# Shaping a nanobody against a bacterial glycosyltransferase 2-like protein

Our target is a bacterial glycosyltransferase 2-like domain-containing protein: MQSGPYLVSAIVSAYNCERFIRGCLIDLESQTIADRTEIIVVNSGSQQNEEAVVYGFQKKYDNIKYIKTDQRESVYAAWNRGILTATGKYITNANTDDRHAAHAFERMTRVLDTRPDIALVYANLWITETENETWDNFTPVGKFVWKDFDPQTLADACYIGPQPMWRKNLHRKYGYFDVLFDSAGDWEFWLRLSQTEKFLHLNEELGLYLKSPASIEHRDLNLSLIEFKRIKRQYAGRKLRWTK

Our starting nanobody, numbered sequentially rather than by an antibody scheme: QVQLVESGGGSVQAGGSLRLSCAASGYTLRNNAVGWFRQAPGKEREGVAALNSLISRAYYADSVKGRFTVSLDNAKNTVYLQMNSLKPEDTALYYCAAGEAGPGYPSGLFDLKYWGQGTQVTVSA

Backbone model:
Amino acid sequence: MQSGPYLVSAIVSAYNCERFIRGCLIDLESQTIADRTEIIVVNSGSQQNEEAVVYGFQKKYDNIKYIKTDQRESVYAAWNRGILTATGKYITNANTDDRHAAHAFERMTRVLDTRPDIALVYANLWITETENETWDNFTPVGKFVWKDFDPQTLADACYIGPQPMWRKNLHRKYGYFDVLFDSAGDWEFWLRLSQTEKFLHLNEELGLYLKSPASIEHRDLNLSLIEFKRIKRQYAGRKLRWTK
Amino acid sequence: QVQLVESGGGSVQAGGSLRLSCAASGYTLRNNAVGWFRQAPGKEREGVAALNSLISRAYYADSVKGRFTVSLDNAKNTVYLQMNSLKPEDTALYYCAAGEAGPGYPSGLFDLKYWGQGTQVTVSA
């Protein structure tokens, strides 16, 4: 029976990611604070066999929770499902195709532990183009260095990277990701928090971001534009126009 | 000075193909946002396809998904729109646009600073 409080709950949304999930879980179990880390995998109707990979890890590690739904759901619904079961003091997203430095969680939790005025911490990433490279063996093709936090600039564009860490108790005050969003739900949630909460940009590289070829991830442009305009109206106080 | 110059428009029968080109000068498209927009007579301008080349993500209007492909040639500083299986409702003035890409979603793609003059595409029944 696992009974101690976890410091971190890492939420892994899994859908058709069988080729990546093993590396993701290796990184999470290799964290310097893995003994204080809870891993929650949410399989939302995947057509691949991530389940077998997760069961293999569960035979070896006792800090992994596995949730499976029969139907596909949005990443925001999957994250909310994982967060609702989370017991850690801090929450972080762990995308299956991205990688983590072994010290990533220790470094981010140190910020949150020593700065109670900071609600969310986010850090830089190296950019890679080869699948399943590791923190200890990768070839960088670039780097994401995010802007320092400013709620005005966040309302212009989202620069909170894919691996932020935030306090779980924020969900009691601010709610959860809005599942009606298709693609901008994370930006909306960060903006919702940032109206009264402070974030901290940690100017270090703590992970790897896999840059897919241009044609791999296809999104609905008009839906994305609708969501962008909705967010700008709600948070920037300005109407956006697509005129020349 | 930044210039975006579209070419490749014209007339084609339904079911045909066209490839639009947009050559940029004075602005590097690599790691930036580029896109194609269109406006039919009496209608609002709409997004057709866009590329956030900073994060390698392509966006398509539902009406063109599977038929159109956006791509970028970094060496030529040129963005393309390959249009297959054309329909009469694809008839419009097509614009190229470019601007800064943000690393976050969906920034940059929807606040493009630079626009071309457009190229006409006409699809006959």

Every structure and binding effect you will meet here is computed, not measured at the bench.

## 1. L51->V/S53->R

We begin in CDR2 with L51->V/S53->R, which is predicted to bind worse than the starting design. Originally, L51 has no lasting contact with the target, while the backbone of S53 hydrogen-bonds to target K211. An arginine near that lysine could be unwelcome, but the new pose is too uncertain to tell. The starting design remains the current lead.

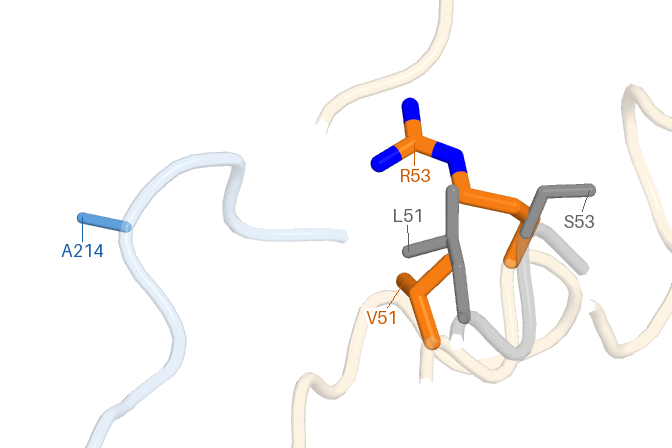
L51->V/S53->R near target A214, with old side chains in gray, new ones in orange and target residues in blue. Throughout, dashed lines are the polar contacts of just the one model drawn; the text goes by what most predictions agree on, which may be fewer bonds.

## 2. F110->R/L112->N

With F110->R/L112->N, in CDR3, predicted binding is worse, so the current lead stands. Binder F110 lies against L221, S224, L225 and F228 on a target helix, whereas L112 makes no consistent contact. Putting a charge on that oily surface is plausibly costly, though that is only an inference, since the variant cannot be placed reliably.

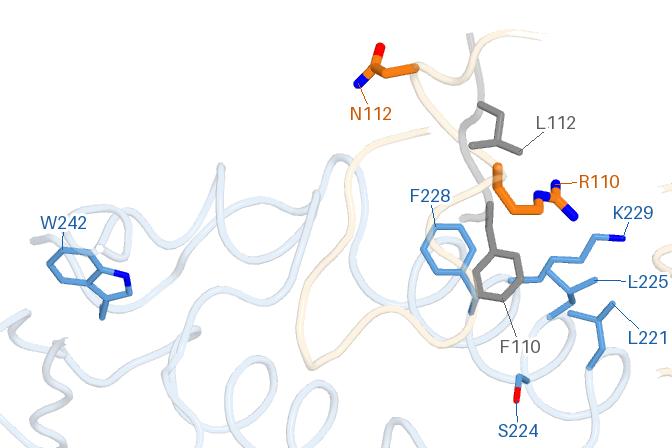
F110->R/L112->N beside target L221, S224, L225 and F228.

## 3. R57->E/P106->G

R57->E/P106->G is also predicted to bind worse, and we set it aside. In the current lead, R57 of CDR2 forms a salt bridge with target E217, and P106 of CDR3 rests on target W187 and F228. Glutamate reverses the charge, and glycine gives up proline's ring and rigidity. Either could hurt, and we have no trustworthy pose to separate them.

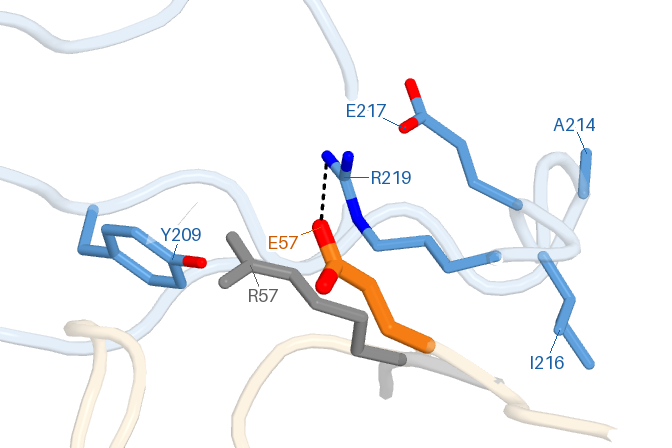
R57->E with target Y209, E217 and R219.

## 4. P106->Y

Now take P106->Y alone. It is predicted to bind far better and becomes the current lead. The pose shifts: where proline met target W187 and F228, tyrosine meets V75 and W79, a hydrophobic surface that should suit an aromatic ring. The binder's backbone gains hydrogen bonds from G47 to target N222 and from A58 to target S215, though A58 loses its bond to R219. Binder R57 also escapes the like charge of R219. So the benefit may come from the whole rearrangement.

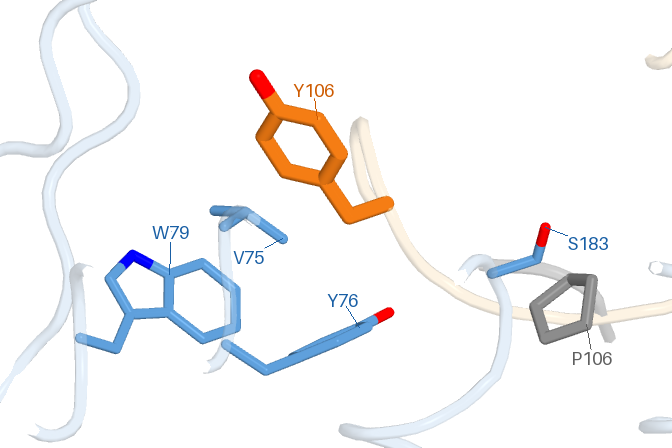
P106->Y with target V75, Y76, W79 and S183, the old binder overlaid on the new pose.

## 5. Y59->R

Y59->R, in CDR2, leaves predicted binding about the same and is not adopted. Arginine keeps tyrosine's contacts with target E217 and L221 and adds a salt bridge to E217, while binder P103 loses touch with target Y159. Notice that a new salt bridge need not pay, perhaps because both charges must shed water to form it.

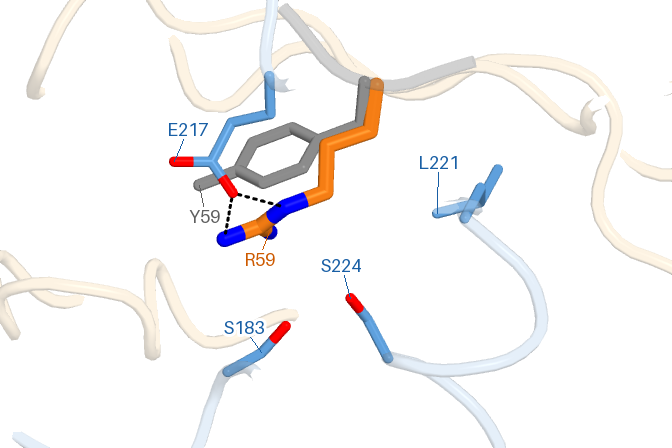
Y59->R among target S183, E217, L221 and S224.

## 6. I55->M/S56->G

The CDR2 pair I55->M/S56->G is predicted to bind better, giving us a new current lead. Isoleucine touched target Y209; methionine reaches F144 as well and adds a backbone hydrogen bond to Y209. Glycine only grazes target K211, which serine leaned on. A flexible side chain and a freer backbone may help the loop settle, outweighing the lost salt bridge from binder D111 to target K232, but we cannot divide the credit.

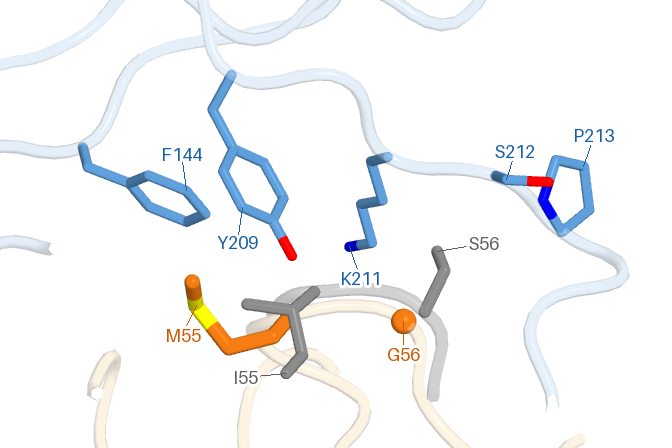
I55->M/S56->G near target F144, Y209, K211 and S212.

## 7. R57->K/Y59->H/Y106->F

For R57->K/Y59->H/Y106->F, predicted binding hardly changes, and the current lead stays. Lysine at 57, like the arginine here, only skims the target, and histidine at 59 preserves the contacts with target E217 and L221. Phenylalanine at 106 holds target V75 and E217 but lets go of S183 and R219. That suggests the ring matters more than the hydroxyl.

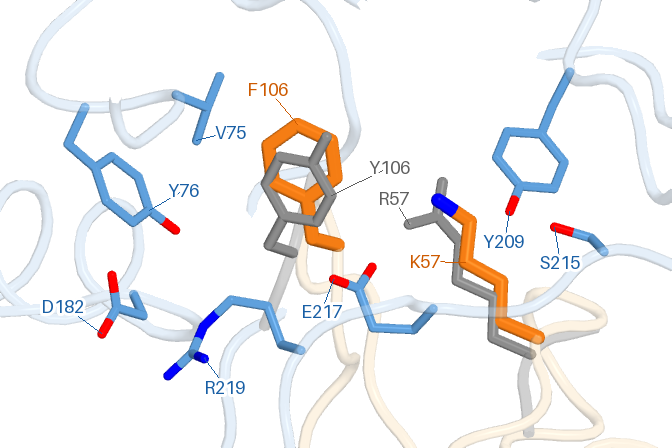
Y106->F and R57->K with target V75, Y76, Y209, S215 and E217.

## 8. Y59->F/P103->F

Y59->F/P103->F takes over as the current lead, because it is predicted to bind better. Position 59 keeps the same partners. In CDR3, P103 touched target W146, C158 and Y159; phenylalanine spreads across F144, W146, G161, P162 and Y209, and its backbone hydrogen-bonds to that of C158. Binder M55 meanwhile loses its hold on F144 and Y209. Filling this aromatic pocket is the likely gain, although neither substitution is tested alone.

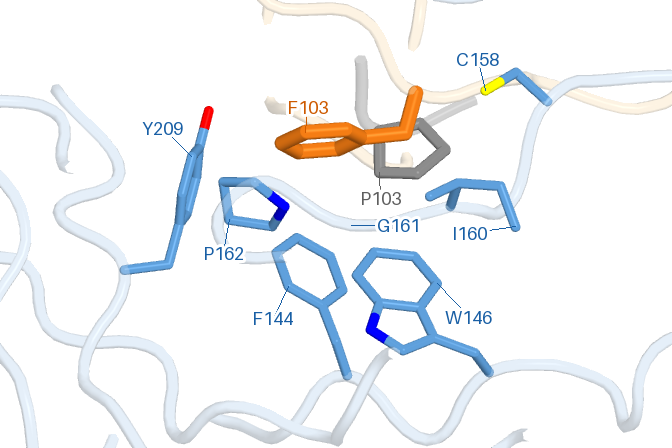
P103->F among target F144, W146, C158, G161, P162 and Y209.

## 9. L109->V/D111->L

Further along CDR3, L109->V/D111->L is predicted to bind about as well as the current lead, which we keep. Valine matches leucine's contacts with target A184, W187 and F228. At 111, leucine gives up the salt bridge to target K232, but removes a negative charge near D156 and reaches W187. The gains and losses may simply cancel.

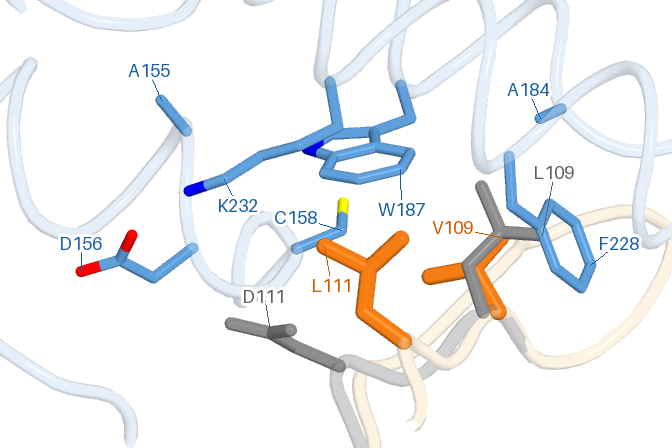
L109->V/D111->L beside target D156, A184, W187, F228 and K232.

## 10. F59->R/G102->S/L109->Y

Predicted binding is better with F59->R/G102->S/L109->Y, and all three go into the current lead. Arginine keeps phenylalanine's partners, adding a salt bridge to target E217 and a hydrogen bond to S183. In CDR3, serine hydrogen-bonds to the backbone of target C158, which glycine only brushed. Tyrosine leaves the A184, W187 and F228 patch and just skims target S224 and L225.

Elsewhere, binder R57 gains a hydrogen bond to target Y209, and the S107 backbone gains one to E217. Remember that arginine at 59 made little difference alone in design 5, so the gain may lie in its companions or the changed setting.

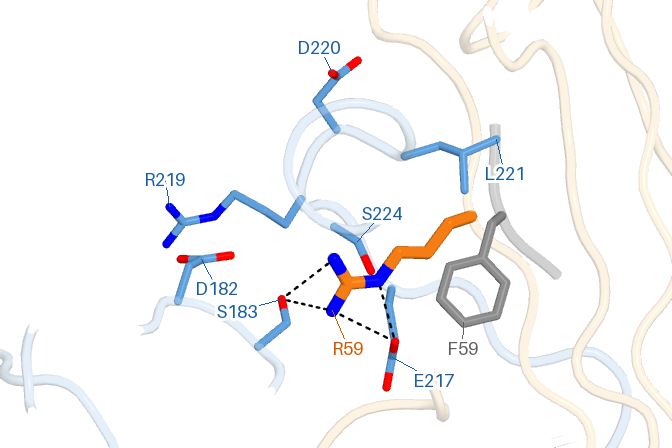
F59->R among target S183, E217, L221 and S224.

## 11. N31->D

Over in CDR1, N31->D makes no real difference to predicted binding and is not carried forward. Asparagine only grazes target K211. You might expect aspartate to pair with that lysine, but it forms no lasting contact, so this position seems peripheral.

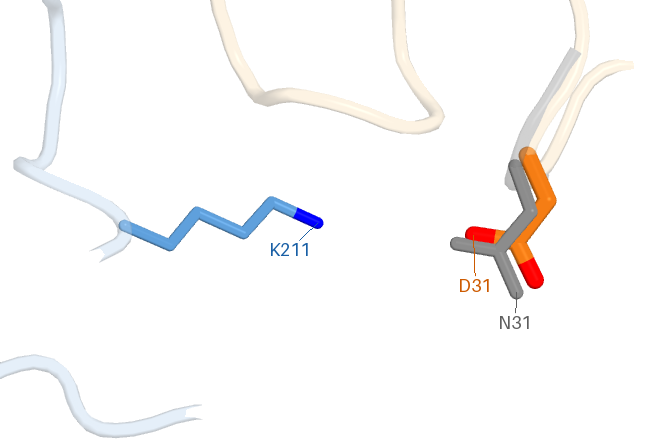
N31->D near target K211.

## 12. Y105->I/S107->R

Back in CDR3, Y105->I/S107->R is predicted to bind far worse, and the current lead holds. Tyrosine sits against target V75, W79 and N95; isoleucine keeps W79 and finds other neighbors, but loses V75. Serine hydrogen-bonds to target E217 through both side chain and backbone. Arginine trades those bonds for a salt bridge to target D182 and lands near the positive R72 and R219. Repulsion and the missing ring could both contribute.

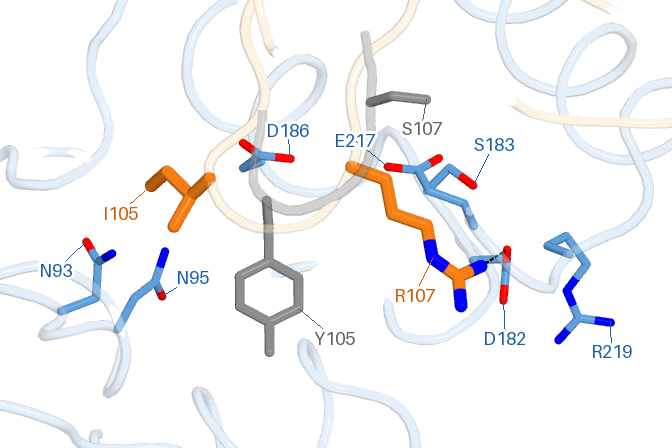
Y105->I/S107->R with target N95, D182, D186, E217 and R219.

## 13. M55->F/A58->P/Y109->I

We drop M55->F/A58->P/Y109->I, which is predicted to bind far worse than the current lead. Binder A58 forms backbone hydrogen bonds with target S215 and E217. Proline has no amide hydrogen to donate, and both bonds vanish, making it the natural suspect. But phenylalanine at 55 also moves onto target F144 and W146, as binder F103 loses F144, so the rings may compete. Isoleucine at 109 loses even tyrosine's faint contacts.

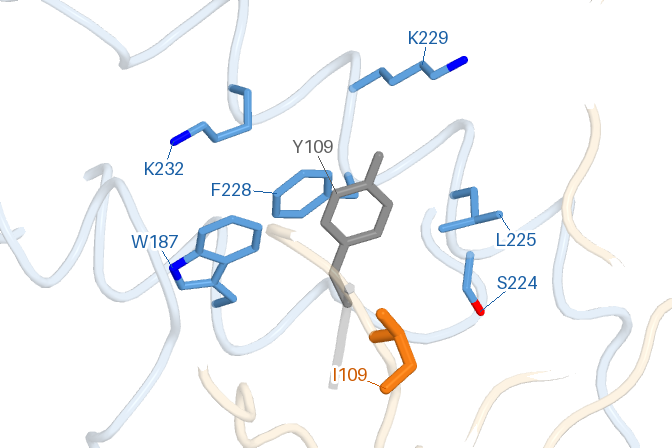
Y109->I near target W187, S224, L225 and F228.

## 14. G104->N/Y106->M

G104->N/Y106->M gives worse predicted binding, leaving the current lead in place. Asparagine hydrogen-bonds to target D186, which glycine scarcely reached, and touches F228. Methionine, though, gives up tyrosine's contacts with target V75 and Y76, lying against S183 and E217. The new hydrogen bond apparently cannot make up for losing the ring, or perhaps glycine's flexibility.

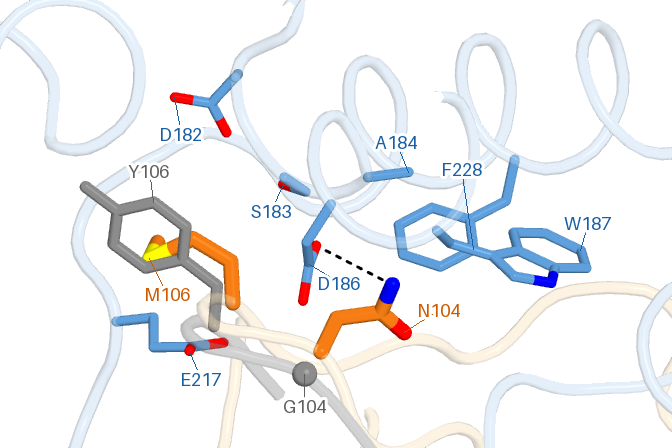
G104->N/Y106->M with target S183, D186, E217 and F228.

## 15. L54->Y/R59->K/Y109->N

L54->Y/R59->K/Y109->N is predicted to bind worse and goes no further. In CDR2, tyrosine adds target W146 to leucine's contact with F144, but the backbone hydrogen bond to K211 disappears. Lysine preserves the salt bridge to target E217 and hydrogen-bonds to S224 in place of S183. Asparagine at 109 brings a polar group against target W187 and F228, a plausible mismatch. The contacts do not single out a cause.

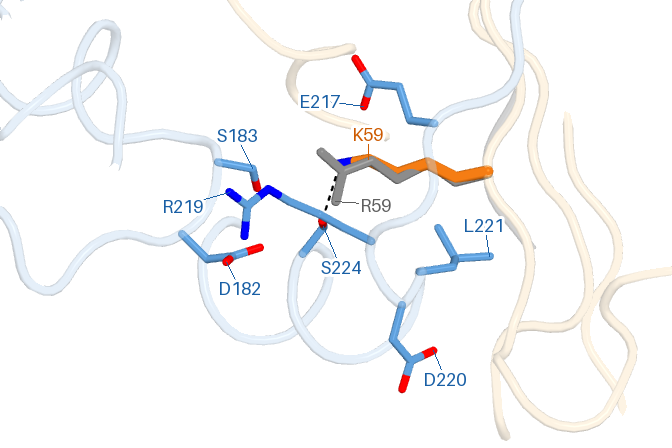
R59->K among target S183, E217, L221 and S224.

## 16. Y105->V/Y106->R

Y105->V/Y106->R does not displace the current lead, as its predicted binding is worse. Valine keeps target W79 and the backbone bond to D186, but loses V75 and N95. Arginine retains tyrosine's neighbors at 106 while bringing a positive charge near target R72. Binder R59 and S107 also lose their salt bridge and backbone bond, respectively, to target E217. Removing both rings may unsettle the interface beyond the loop itself.

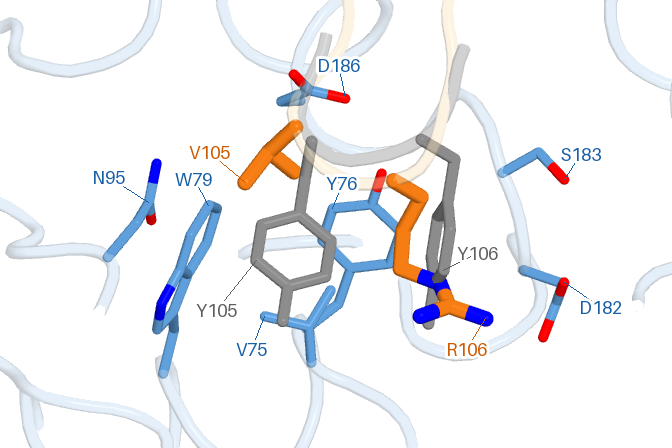
Y105->V/Y106->R with target V75, Y76, W79, N95 and D186.

## 17. L54->V/F103->D

With L54->V/F103->D, the nanobody is predicted to bind far worse, so we keep the current lead. Valine still touches target F144 but loses the backbone bond to K211. Aspartate holds on to target W146 and the C158 backbone, yet abandons F144, G161, P162 and Y209. A small, charged group in an aromatic pocket is probably the larger problem. Salt bridges from binder R59 to target E217 and binder E100 to target K147 also break.

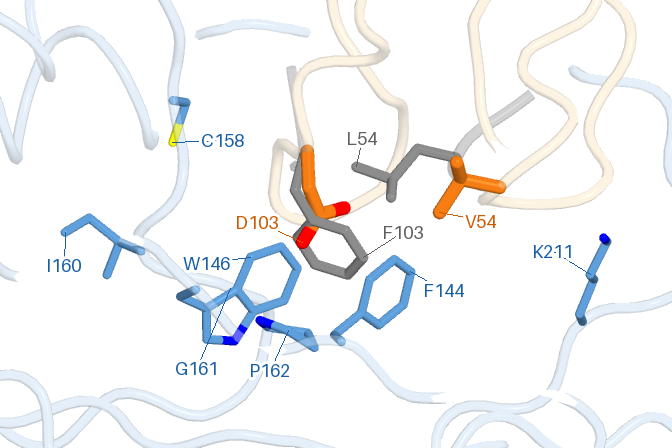
L54->V/F103->D among target F144, W146, G161, P162 and K211.

## What this target wants from a binder

Design 10 is the best overall, with a confidently modelled interface, and is predicted to bind far better than the start. It carries I55->M/S56->G/Y59->R/G102->S/P103->F/Y106->Y in CDR2 and CDR3 except that position 106 began as proline, making that substitution P106->Y, together with L109->Y.

Its sequence is: QVQLVESGGGSVQAGGSLRLSCAASGYTLRNNAVGWFRQAPGKEREGVAALNSLMGRARYADSVKGRFTVSLDNAKNTVYLQMNSLKPEDTALYYCAAGEASFGYYSGYFDLKYWGQGTQVTVSA

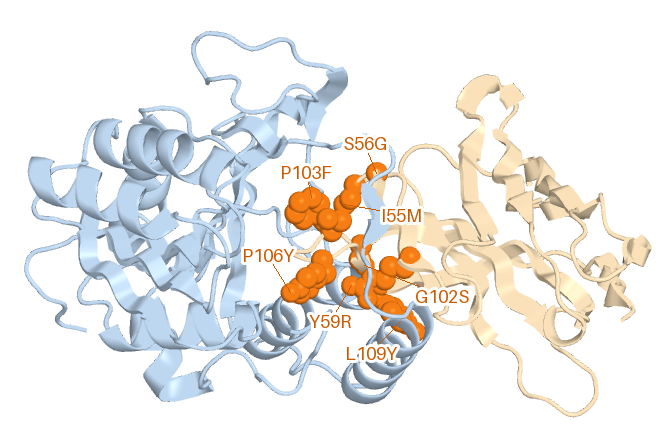
The final complex, with the target in pale blue, the binder in pale orange and side chains that differ from the start as orange spheres.

First, the predictions favor aromatic rings in CDR3. Binder F103 fills the pocket around target F144, W146 and Y209, Y105 lies against V75 and W79, and Y106 against V75 and Y76. Only the ring at 106 is shown to help on its own, and phenylalanine appears tolerable there.

Second, they favor keeping the backbone hydrogen bonds, from binder S53 and L54 to target K211, A58 to S215 and E217, and Y60 to L221. Small polar side chains suit the flanks of the rings, with S102 bonding to target C158 and S107 to E217. Arginines at 57 and 59 pair with target E217, although 59 accepts several side chains.

Finally, the predictions argue against proline at 58, an acid at 103, nonaromatic replacements at 105 and 106, and positive charge near target R72 and R219. Those warnings come from combined substitutions, so treat each as a likely hazard rather than an isolated effect.